# Mutating a minibinder against a DUF4402 protein

The target is a DUF4402 domain-containing protein from Sphingomonadales.

Target sequence: MSKFIKAALASSVLAASVMGATAAHADTASADASANILQQVSVTNTADLDFATIVSAPTGSTVVVSSAGAVTCNGDLVCSGTATAAGFSVSGTTGETVDVDVDASVTLTNADGDTMSASLSPSVSTILLAGGDSFTVGGTLSVGADQADGAYSGSFDVDVDYQ

Starting binder: GGSAVVNHNLSLEEKIEIVKEFLEALKTGKRESMFNPDEEKYKGLSKEELEKKKKEYFDKKIERTEEFLKKLEAKQ

Modelled complex:
């Protein structure tokens, strides 16, 4: 090993004390980054909107099944059986709010193509998700005068989305 | 989505039986939940006035249901 390497280190002792005194200050900046990850909203039908059994009359009227399941059998209509509001289970990210949108009405059709209409009434318009979340949909069925016999059914849409 | 259903597929004999059962339920107070005291037409009524409206509602429904049953029985 050459003695010139040792001489270079000795020169750095005096210059290093002066050069070491000129400390460079590094500037730092930070920024926060955030993102929200949400579970996909899932909606599951747990019960149908069931008006049960209705005996039609010569005068048209309505049957109301409330979102709580209470039945009002109007006019000359006669109601039998156990009626139920439609049920839905909702899952998503706890602590988030979802909007509940339900079709305004549904058309029920029998095998012969005869129809009835029901307006729909959801129990809520929004849900603050807490786990085990649910809502119901009631309806007001319009029954025509001498409504044609048959089993009637129809499908309606439910949309649940984060706010 | 959801489904809405109603059963209206009844023989004359089934209609008569159902109407008889409904009429009995009205007369024995088993259908009291059919009266909705929160309807707009009852707004502002006293408790006594509301009870009168409830009685009128069921008396009229009983009368109409009795008439309807007679019409159905005449078709037998």
């Amino acid at each position: 090993m050459s003695k010139f390497i040792k001489a270079a280190l000795a020169s750095s002792v005096l210059a290093a004390s002066v050069m070491g005194a000129t400390a460079a200050h590094a500037d730092t900046a930070s920024a926060d980054a955030s993102a929200n990850i949400l579970q996909q909203v899932s909606v599951t039908n747990t019960a149908d909107l069931d008006f049960a059994t209705i005996v039609s009359a010569p005068t048209g009227s309505t049957v109301v099944v409330s979102s709580a399941g209470a039945v009002t059998c109007n006019g000359d209509l006669v109601c039998s059986g156990t009626a139920t509001a439609a049920g839905f289970s909702v899952s998503g990210t706890t602590g988030e709010t979802v909007d509940v949108d339900v079709d305004a009405s549904v058309t029920l059709t029998n095998a012969d193509g005869d129809t009835m209409s029901a307006s729909l009434s959801p129990s809520v318009s929004t849900i603050l998700l807490a786990g085990g979340d649910s809502f119901t949909v009631g309806g007001t069925l319009s029954v025509g005068a001498d409504q044609a016999d048959g089993a009637y059914s129809g499908s309606f849409d439910v949309d649940v989305d984060y706010q | 989505g959801g489904s809405a259903v109603v059963n209206h597929n009844l023989s004359l004999e089934e209609k008569i039986e159902i109407v008889k059962e409904f009429l009995e339920a009205l007369k024995t107070g088993k259908r009291e939940s059919m009266f909705n005291p929160d309807e707009e037409k009852y707004k502002g009524l006293s408790k006594e006035e509301l009870e009168k409206k409830k009685k009128e509602y069921f008396d009229k429904k009983i009368e109409r249901t009795e008439e309807f049953l007679k019409k159905l029985e005449a078709k037998q």

All structures here, and all verdicts on whether a mutation helps, hurts or preserves binding, are computed rather than measured.

## Round 1: K15Y/R31V

K15Y/R31V ranks far lower than the starting binder, which remains the working design. Originally, binder Lys15 in helix 1 lies against target Val55 and forms a salt bridge with Asp149, while binder Arg31 in helix 2 hydrogen-bonds to the backbone of target Cys79. The mutant cannot be placed reliably on the target. Losing either polar link could matter, but their effects are not separated.

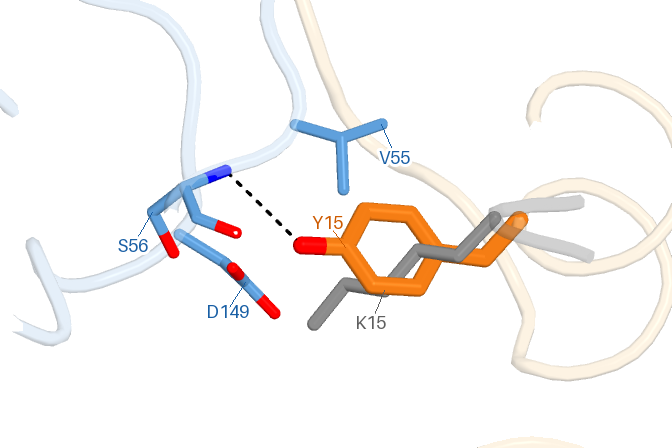
K15Y near target Val55, Ser56 and Asp149, with the old side chain gray, the new one orange and target residues blue. Only one of the repeated predictions is pictured each time, with dashes for its possible hydrogen bonds; a bond that most other predictions lack is treated as absent in the text.

## Round 2: K61I

K61I makes the binder much less likely to bind, by the model. Lys61, in binder helix 3, hydrogen-bonds to the target backbone at Cys73, Gly75 and Leu77. An isoleucine side chain cannot donate such bonds, which may be why no dependable bound arrangement emerges.

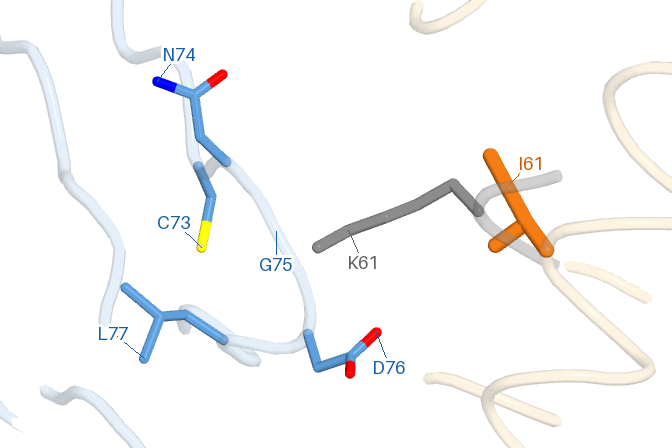
K61I beside the target stretch from Cys73 to Leu77.

## Round 3: V5F/E63K

V5F/E63K outperforms the start in silico and becomes the working design. In the binder's strand, Phe5 keeps valine's backbone hydrogen bonds to target Leu49 and Phe51 and its contact with Ser153, but rests on Asp48 instead of Asp50. Elsewhere, binder Phe22 gains packing with target Cys73, and binder Met34 with target Thr72. Position 63 in helix 3 has no lasting target contact either way, so the broad ring is the more obvious explanation, although the charge reversal may contribute.

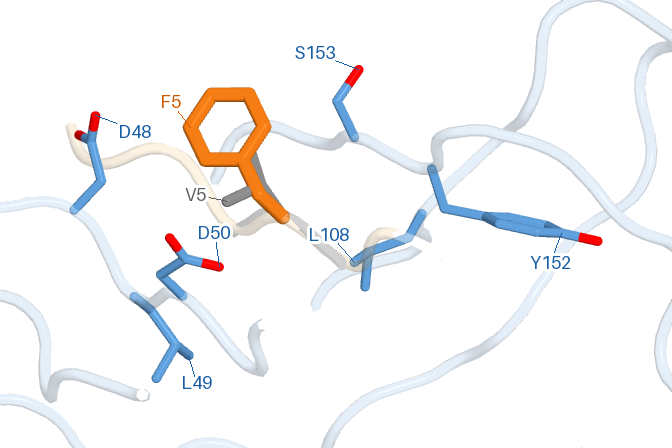
V5F with target Asp48, Leu49, Asp50 and Ser153.

## Round 4: Q76S

Q76S ranks about level with the working design and is not kept. Neither glutamine nor serine at the binder's C-terminus engages the target consistently, which fits the unchanged result.

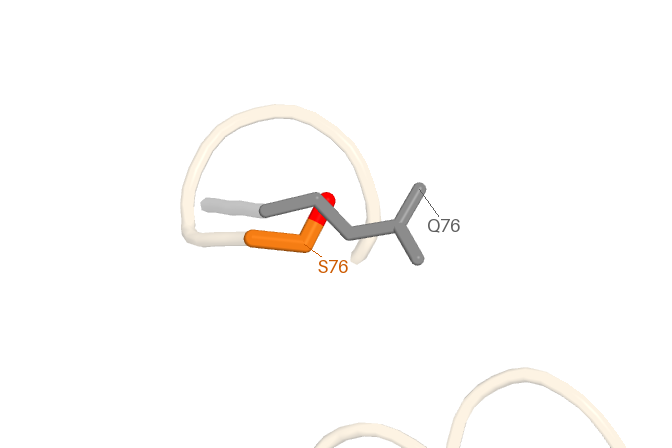
Q76S, with no target residue near enough to draw.

## Round 5: R64N

With R64N, the design ranks far lower. Arg64 in binder helix 3 lies against target Gly75 and forms a salt bridge with Asp76. The shorter, neutral asparagine offers only a hydrogen bond to Asp76, and the helix packing gained in round 3 disappears. Charge and reach both seem useful here.

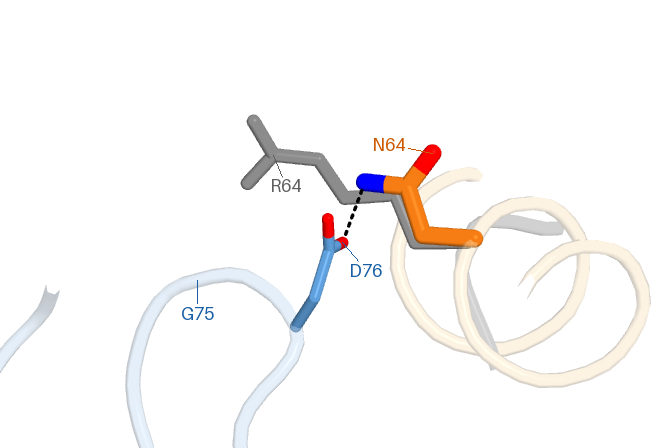
R64N facing target Gly75 and Asp76.

## Round 6: F68H

F68H underperforms the working design in silico. Binder Phe68, in helix 3, covers a nonpolar target patch of Val55, Ala57, Pro58 and Val78. Histidine gives up Pro58 and Val78 while adding hydrogen bonds to the target backbone at Ser56 and Asp76. These apparently do not repay the lost hydrophobic contact.

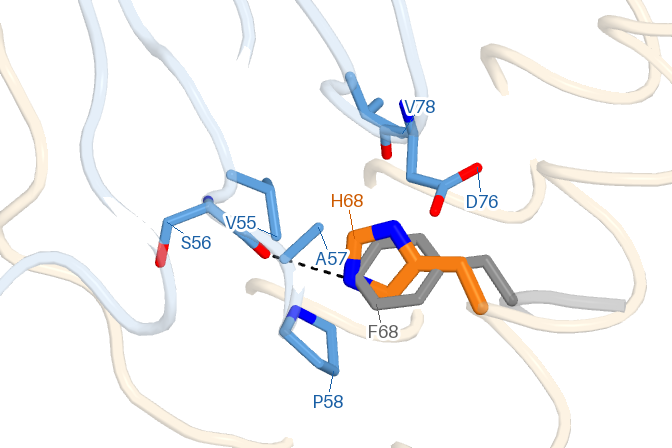
F68H among target Val55, Ser56, Ala57, Pro58, Asp76 and Val78.

## Round 7: M34Y

By the model, the M34Y variant is far less likely to bind. Met34 in binder helix 2 nestles against target Thr72 and Cys73, and its backbone hydrogen-bonds to Thr72. Tyrosine adds contact with target Val71, but that bond is lost, as is the one from binder Arg31 to target Cys79. The rigid ring may shift the helix.

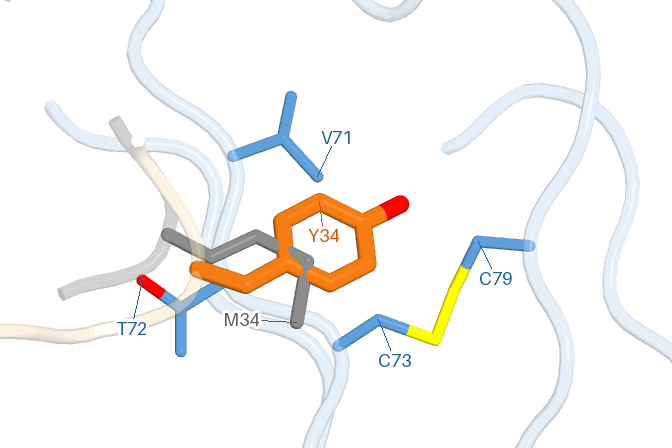
M34Y beside target Val71, Thr72, Cys73 and Cys79.

## Round 8: S33F/M34L

S33F/M34L ranks much lower than the working design. In helix 2, Phe33 settles against target Val71, which serine only grazed, but Leu34 retains just a faint contact with target Cys73. The binder's hydrogen bonds to target Thr72 and Cys79 vanish again. Branched leucine may fit less well than flexible methionine, though the added ring could also be responsible.

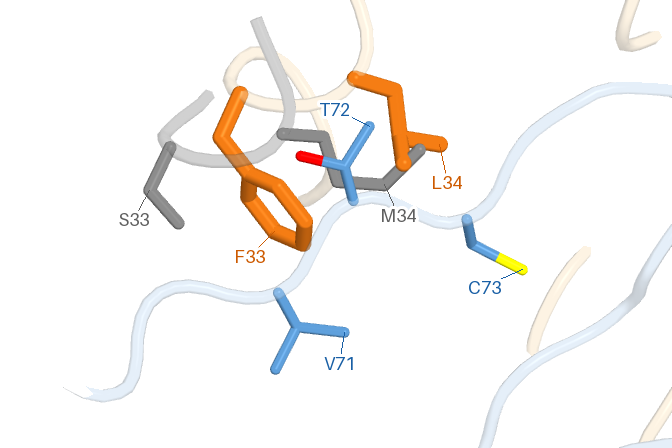
S33F/M34L with target Val71, Thr72 and Cys73.

## Round 9: R31S/E39P

The R31S/E39P pair underperforms in silico. Binder Ser31 loses arginine's hydrogen bond to target Cys79, and binder Met34 loses its bond to target Thr72. Loop position 39 has no persistent target contact before or after. Serine is probably too short, but proline could also alter the binder's backbone.

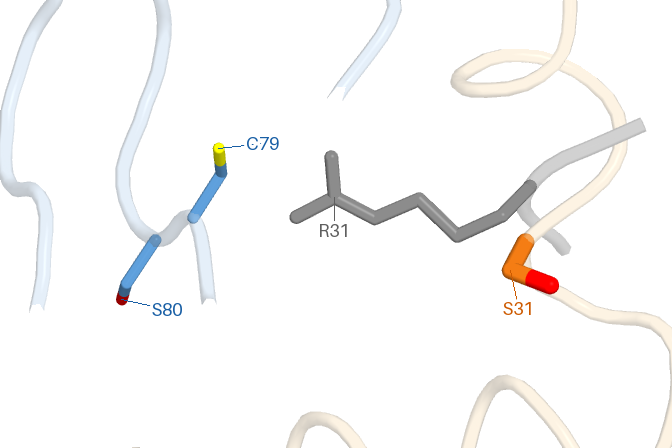
R31S near target Cys79 and Ser80.

## Round 10: Y57W

Y57W ranks higher and joins V5F/E63K in the working design. Both rings at this helix 3 position only brush target Thr72, Cys73 and Asn74, and binder Phe22 loses its contact with Cys73. The contacts do not explain the gain.

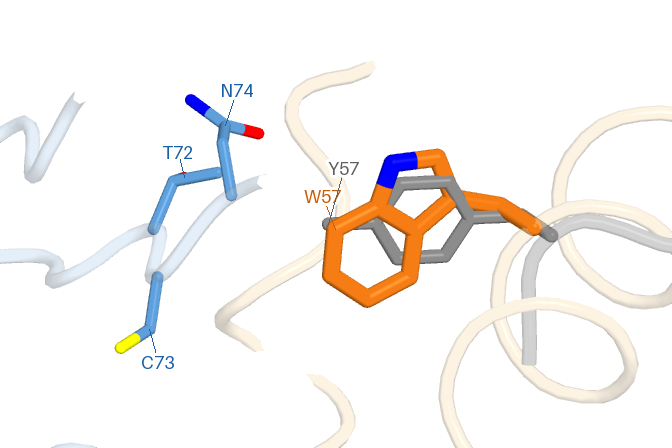
Y57W near target Thr72, Cys73 and Asn74.

## Round 11: S3Y/N7F

S3Y/N7F is less likely to bind than the new working design, by the model. Both strand positions gain packing: Tyr3 with target Asp48, Gly154 and Ser155, and Phe7 with target Ala151. However, the backbone hydrogen bond between binder Asn7 and target Ile54 is lost. Strand pairing may outweigh added surface, although neither mutation is tested alone.

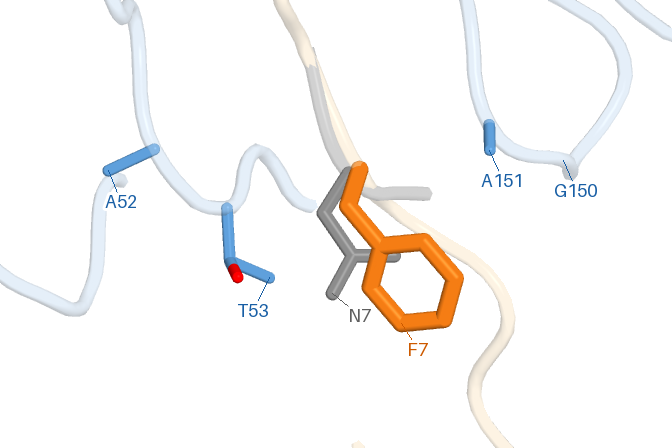
N7F with target Ala52, Thr53, Gly150 and Ala151.

## Round 12: I18L

I18L leaves the ranking essentially unchanged, so Ile18 stays. In helix 1, either isomer contacts target Val55 and Ser80. Binder Phe22 regains target Cys73, while binder His8 loses a hydrogen bond to target Ile54. Similar size and hydrophobicity probably make the swap tolerable.

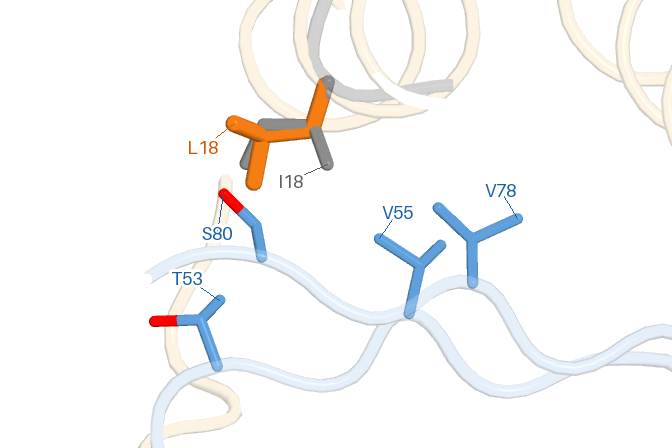
I18L near target Thr53, Val55, Val78 and Ser80.

## Round 13: I18L/F22Y

Together, I18L/F22Y underperform by a wide margin in silico. Leu18 keeps the same partners, and Tyr22, also in helix 1, adds target Cys79 to phenylalanine's contact with Val78. Binder His8 stops packing against target Ile54. Since I18L alone is neutral, F22Y or the combination is implicated, perhaps because the hydroxyl is costly to bury without a hydrogen-bond partner.

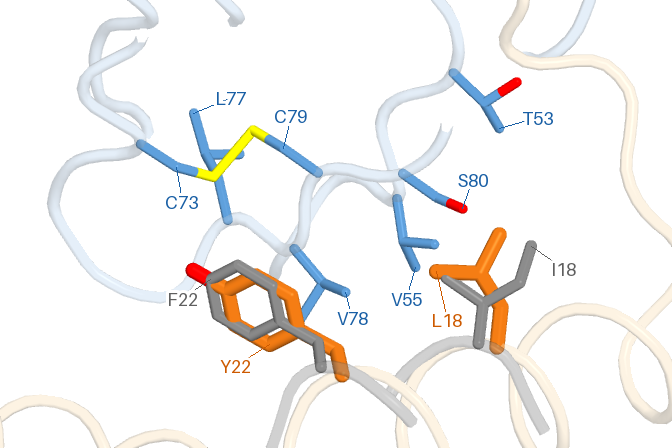
I18L/F22Y with target Val55, Cys73, Val78, Cys79 and Ser80.

## Round 14: M34F

M34F ranks lower than the working design. Phenylalanine preserves the backbone hydrogen bond to target Thr72 and the contact with Cys73, but trades packing against Thr72 for Val71 and Cys79. As with tyrosine, binder Arg31 loses its bond to target Cys79, again suggesting that a ring disturbs the seating of helix 2.

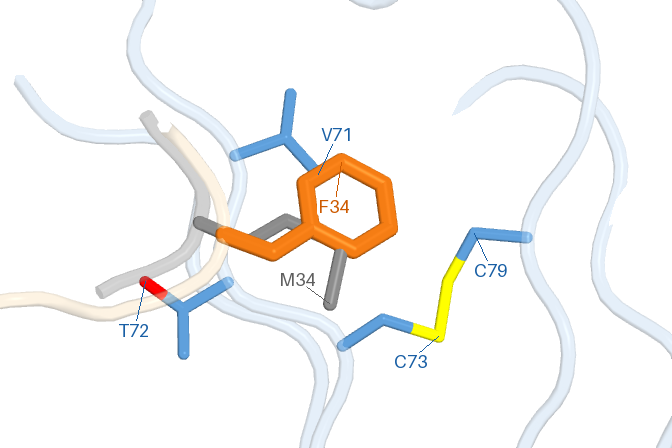
M34F beside target Val71, Thr72, Cys73 and Cys79.

## Round 15: H8M

H8M is more likely to bind, by the model, and is carried forward. Just past the binder's strand, His8 touches target Ile54, Ser56, Asp149 and Tyr152, hydrogen-bonding to Asp149 and the Ile54 backbone. Methionine gives up those bonds, keeps the packing and also reaches target Met116 and Gln147. Binder Asn7 and Asn9 gain hydrogen bonds to target Thr53 and Gly150, respectively. A flexible, nonpolar chain seems to fill this pocket better.

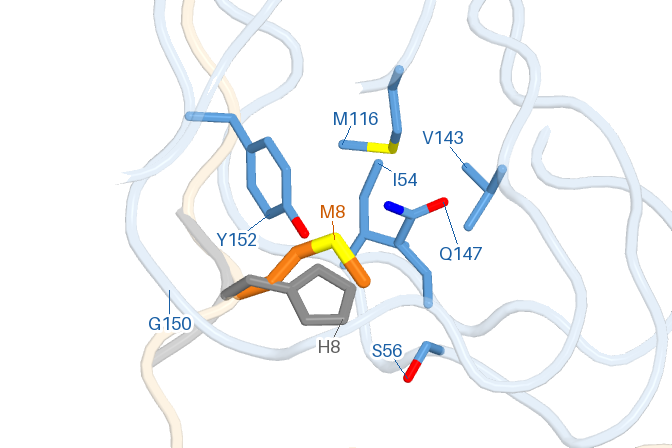
H8M among target Ile54, Ser56, Met116, Gln147 and Tyr152.

## Round 16: V6M

V6M underperforms the updated working design in silico. From the binder's strand, Val6 contacts target Phe51, Ile54, Leu108, Met116 and Leu141. Methionine exchanges Leu108 for Tyr152, while binder Met8 loses target Met116 and Tyr152, and binder Asn7 loses its bond to target Thr53. The neighbouring methionines probably compete for space.

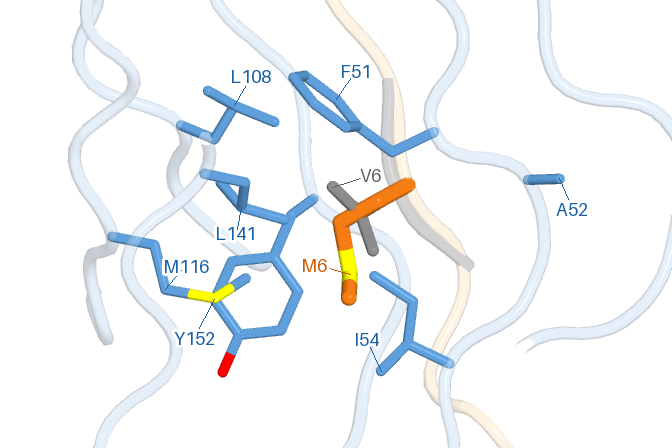
V6M among target Phe51, Ile54, Leu108, Met116, Leu141 and Tyr152.

## Round 17: K15R/F22L

The design ranks lower with K15R/F22L. In helix 1, Arg15 still touches target Val55 but, despite its charge, lacks lysine's salt bridge to Asp149. The smaller Leu22 keeps target Val78 and loses Cys79, which Phe22 reaches in the working design. Helix 2 also loses its hydrogen bonds to target Thr72 and Cys79. Either mutation could account for the drop.

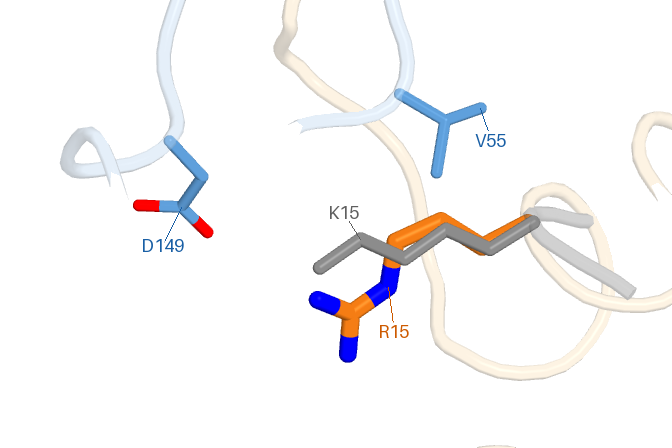
K15R beside target Val55 and Asp149.

## Round 18: M34H

M34H leaves the binder less likely to bind, by the model, so Met34 stays. Histidine keeps the backbone hydrogen bond to target Thr72 but leans on Val71 in place of Thr72 and Cys73. Like the other replacements here, it seems unable to reproduce the fit of methionine's slender chain.

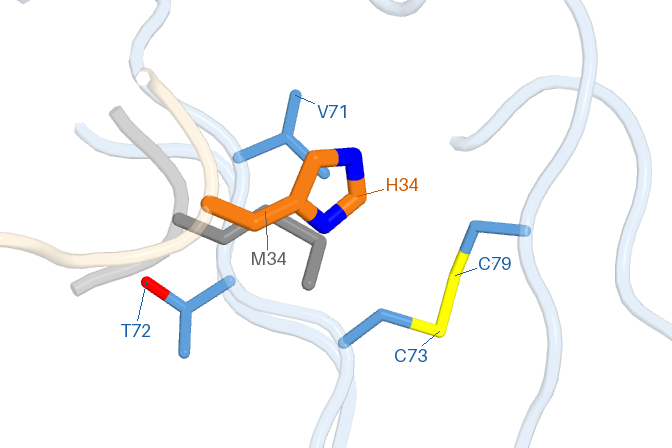
M34H beside target Val71, Thr72, Cys73 and Cys79.

## V5F/H8M/Y57W/E63K combined

The best design overall carries V5F/H8M/Y57W/E63K. It ranks far higher than the start, and its interface is predicted with confidence.

Final binder: GGSAFVNMNLSLEEKIEIVKEFLEALKTGKRESMFNPDEEKYKGLSKEELEKKKKEWFDKKIKRTEEFLKKLEAKQ

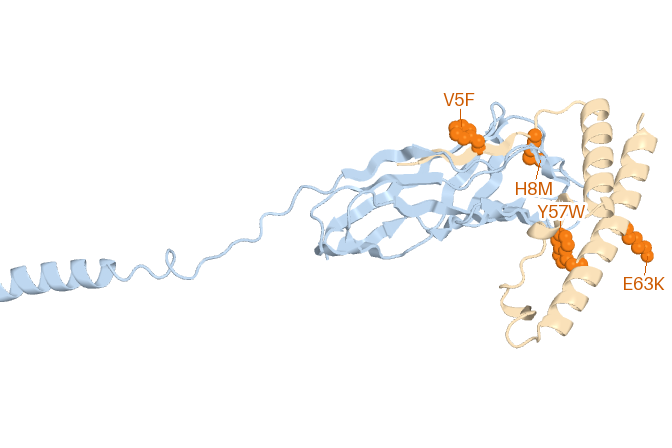
The final complex, with the target pale blue, the binder pale orange and side chains that differ from the start as orange spheres.

## What this target wants from a binder

The predictions favor a binder strand, residues 2 to 7, whose backbone pairs with the target segments Leu49 to Ile54 and Tyr152 to Phe156. Compact valine suits binder position 6, apparently leaving room for a flexible, hydrophobic methionine at 8. Phe5 is favored in company with Lys63, and tryptophan at 57 helps for reasons the contacts leave open.

On the helices, the model prefers nonpolar coverage around target Val55 and Val78, from isoleucine or leucine at binder position 18 and phenylalanine at 22 and 68. Methionine at 34, against target Thr72 and Cys73, outranks every alternative tried. Long, positively charged binder side chains supply polar anchors: Lys15 and Arg64 pair with target Asp149 and Asp76, while binder Arg31 and Lys61 bond to the target backbone from Cys73 to Cys79. The evidence is clearest for positions 61 and 64, each mutated alone.

The predictions argue against removing those anchors, placing more polar rings at binder positions 22 or 68, lengthening position 6, or putting a ring at 34. Extra packing tends not to pay when it comes with broken hydrogen bonds along the strand or helix 2.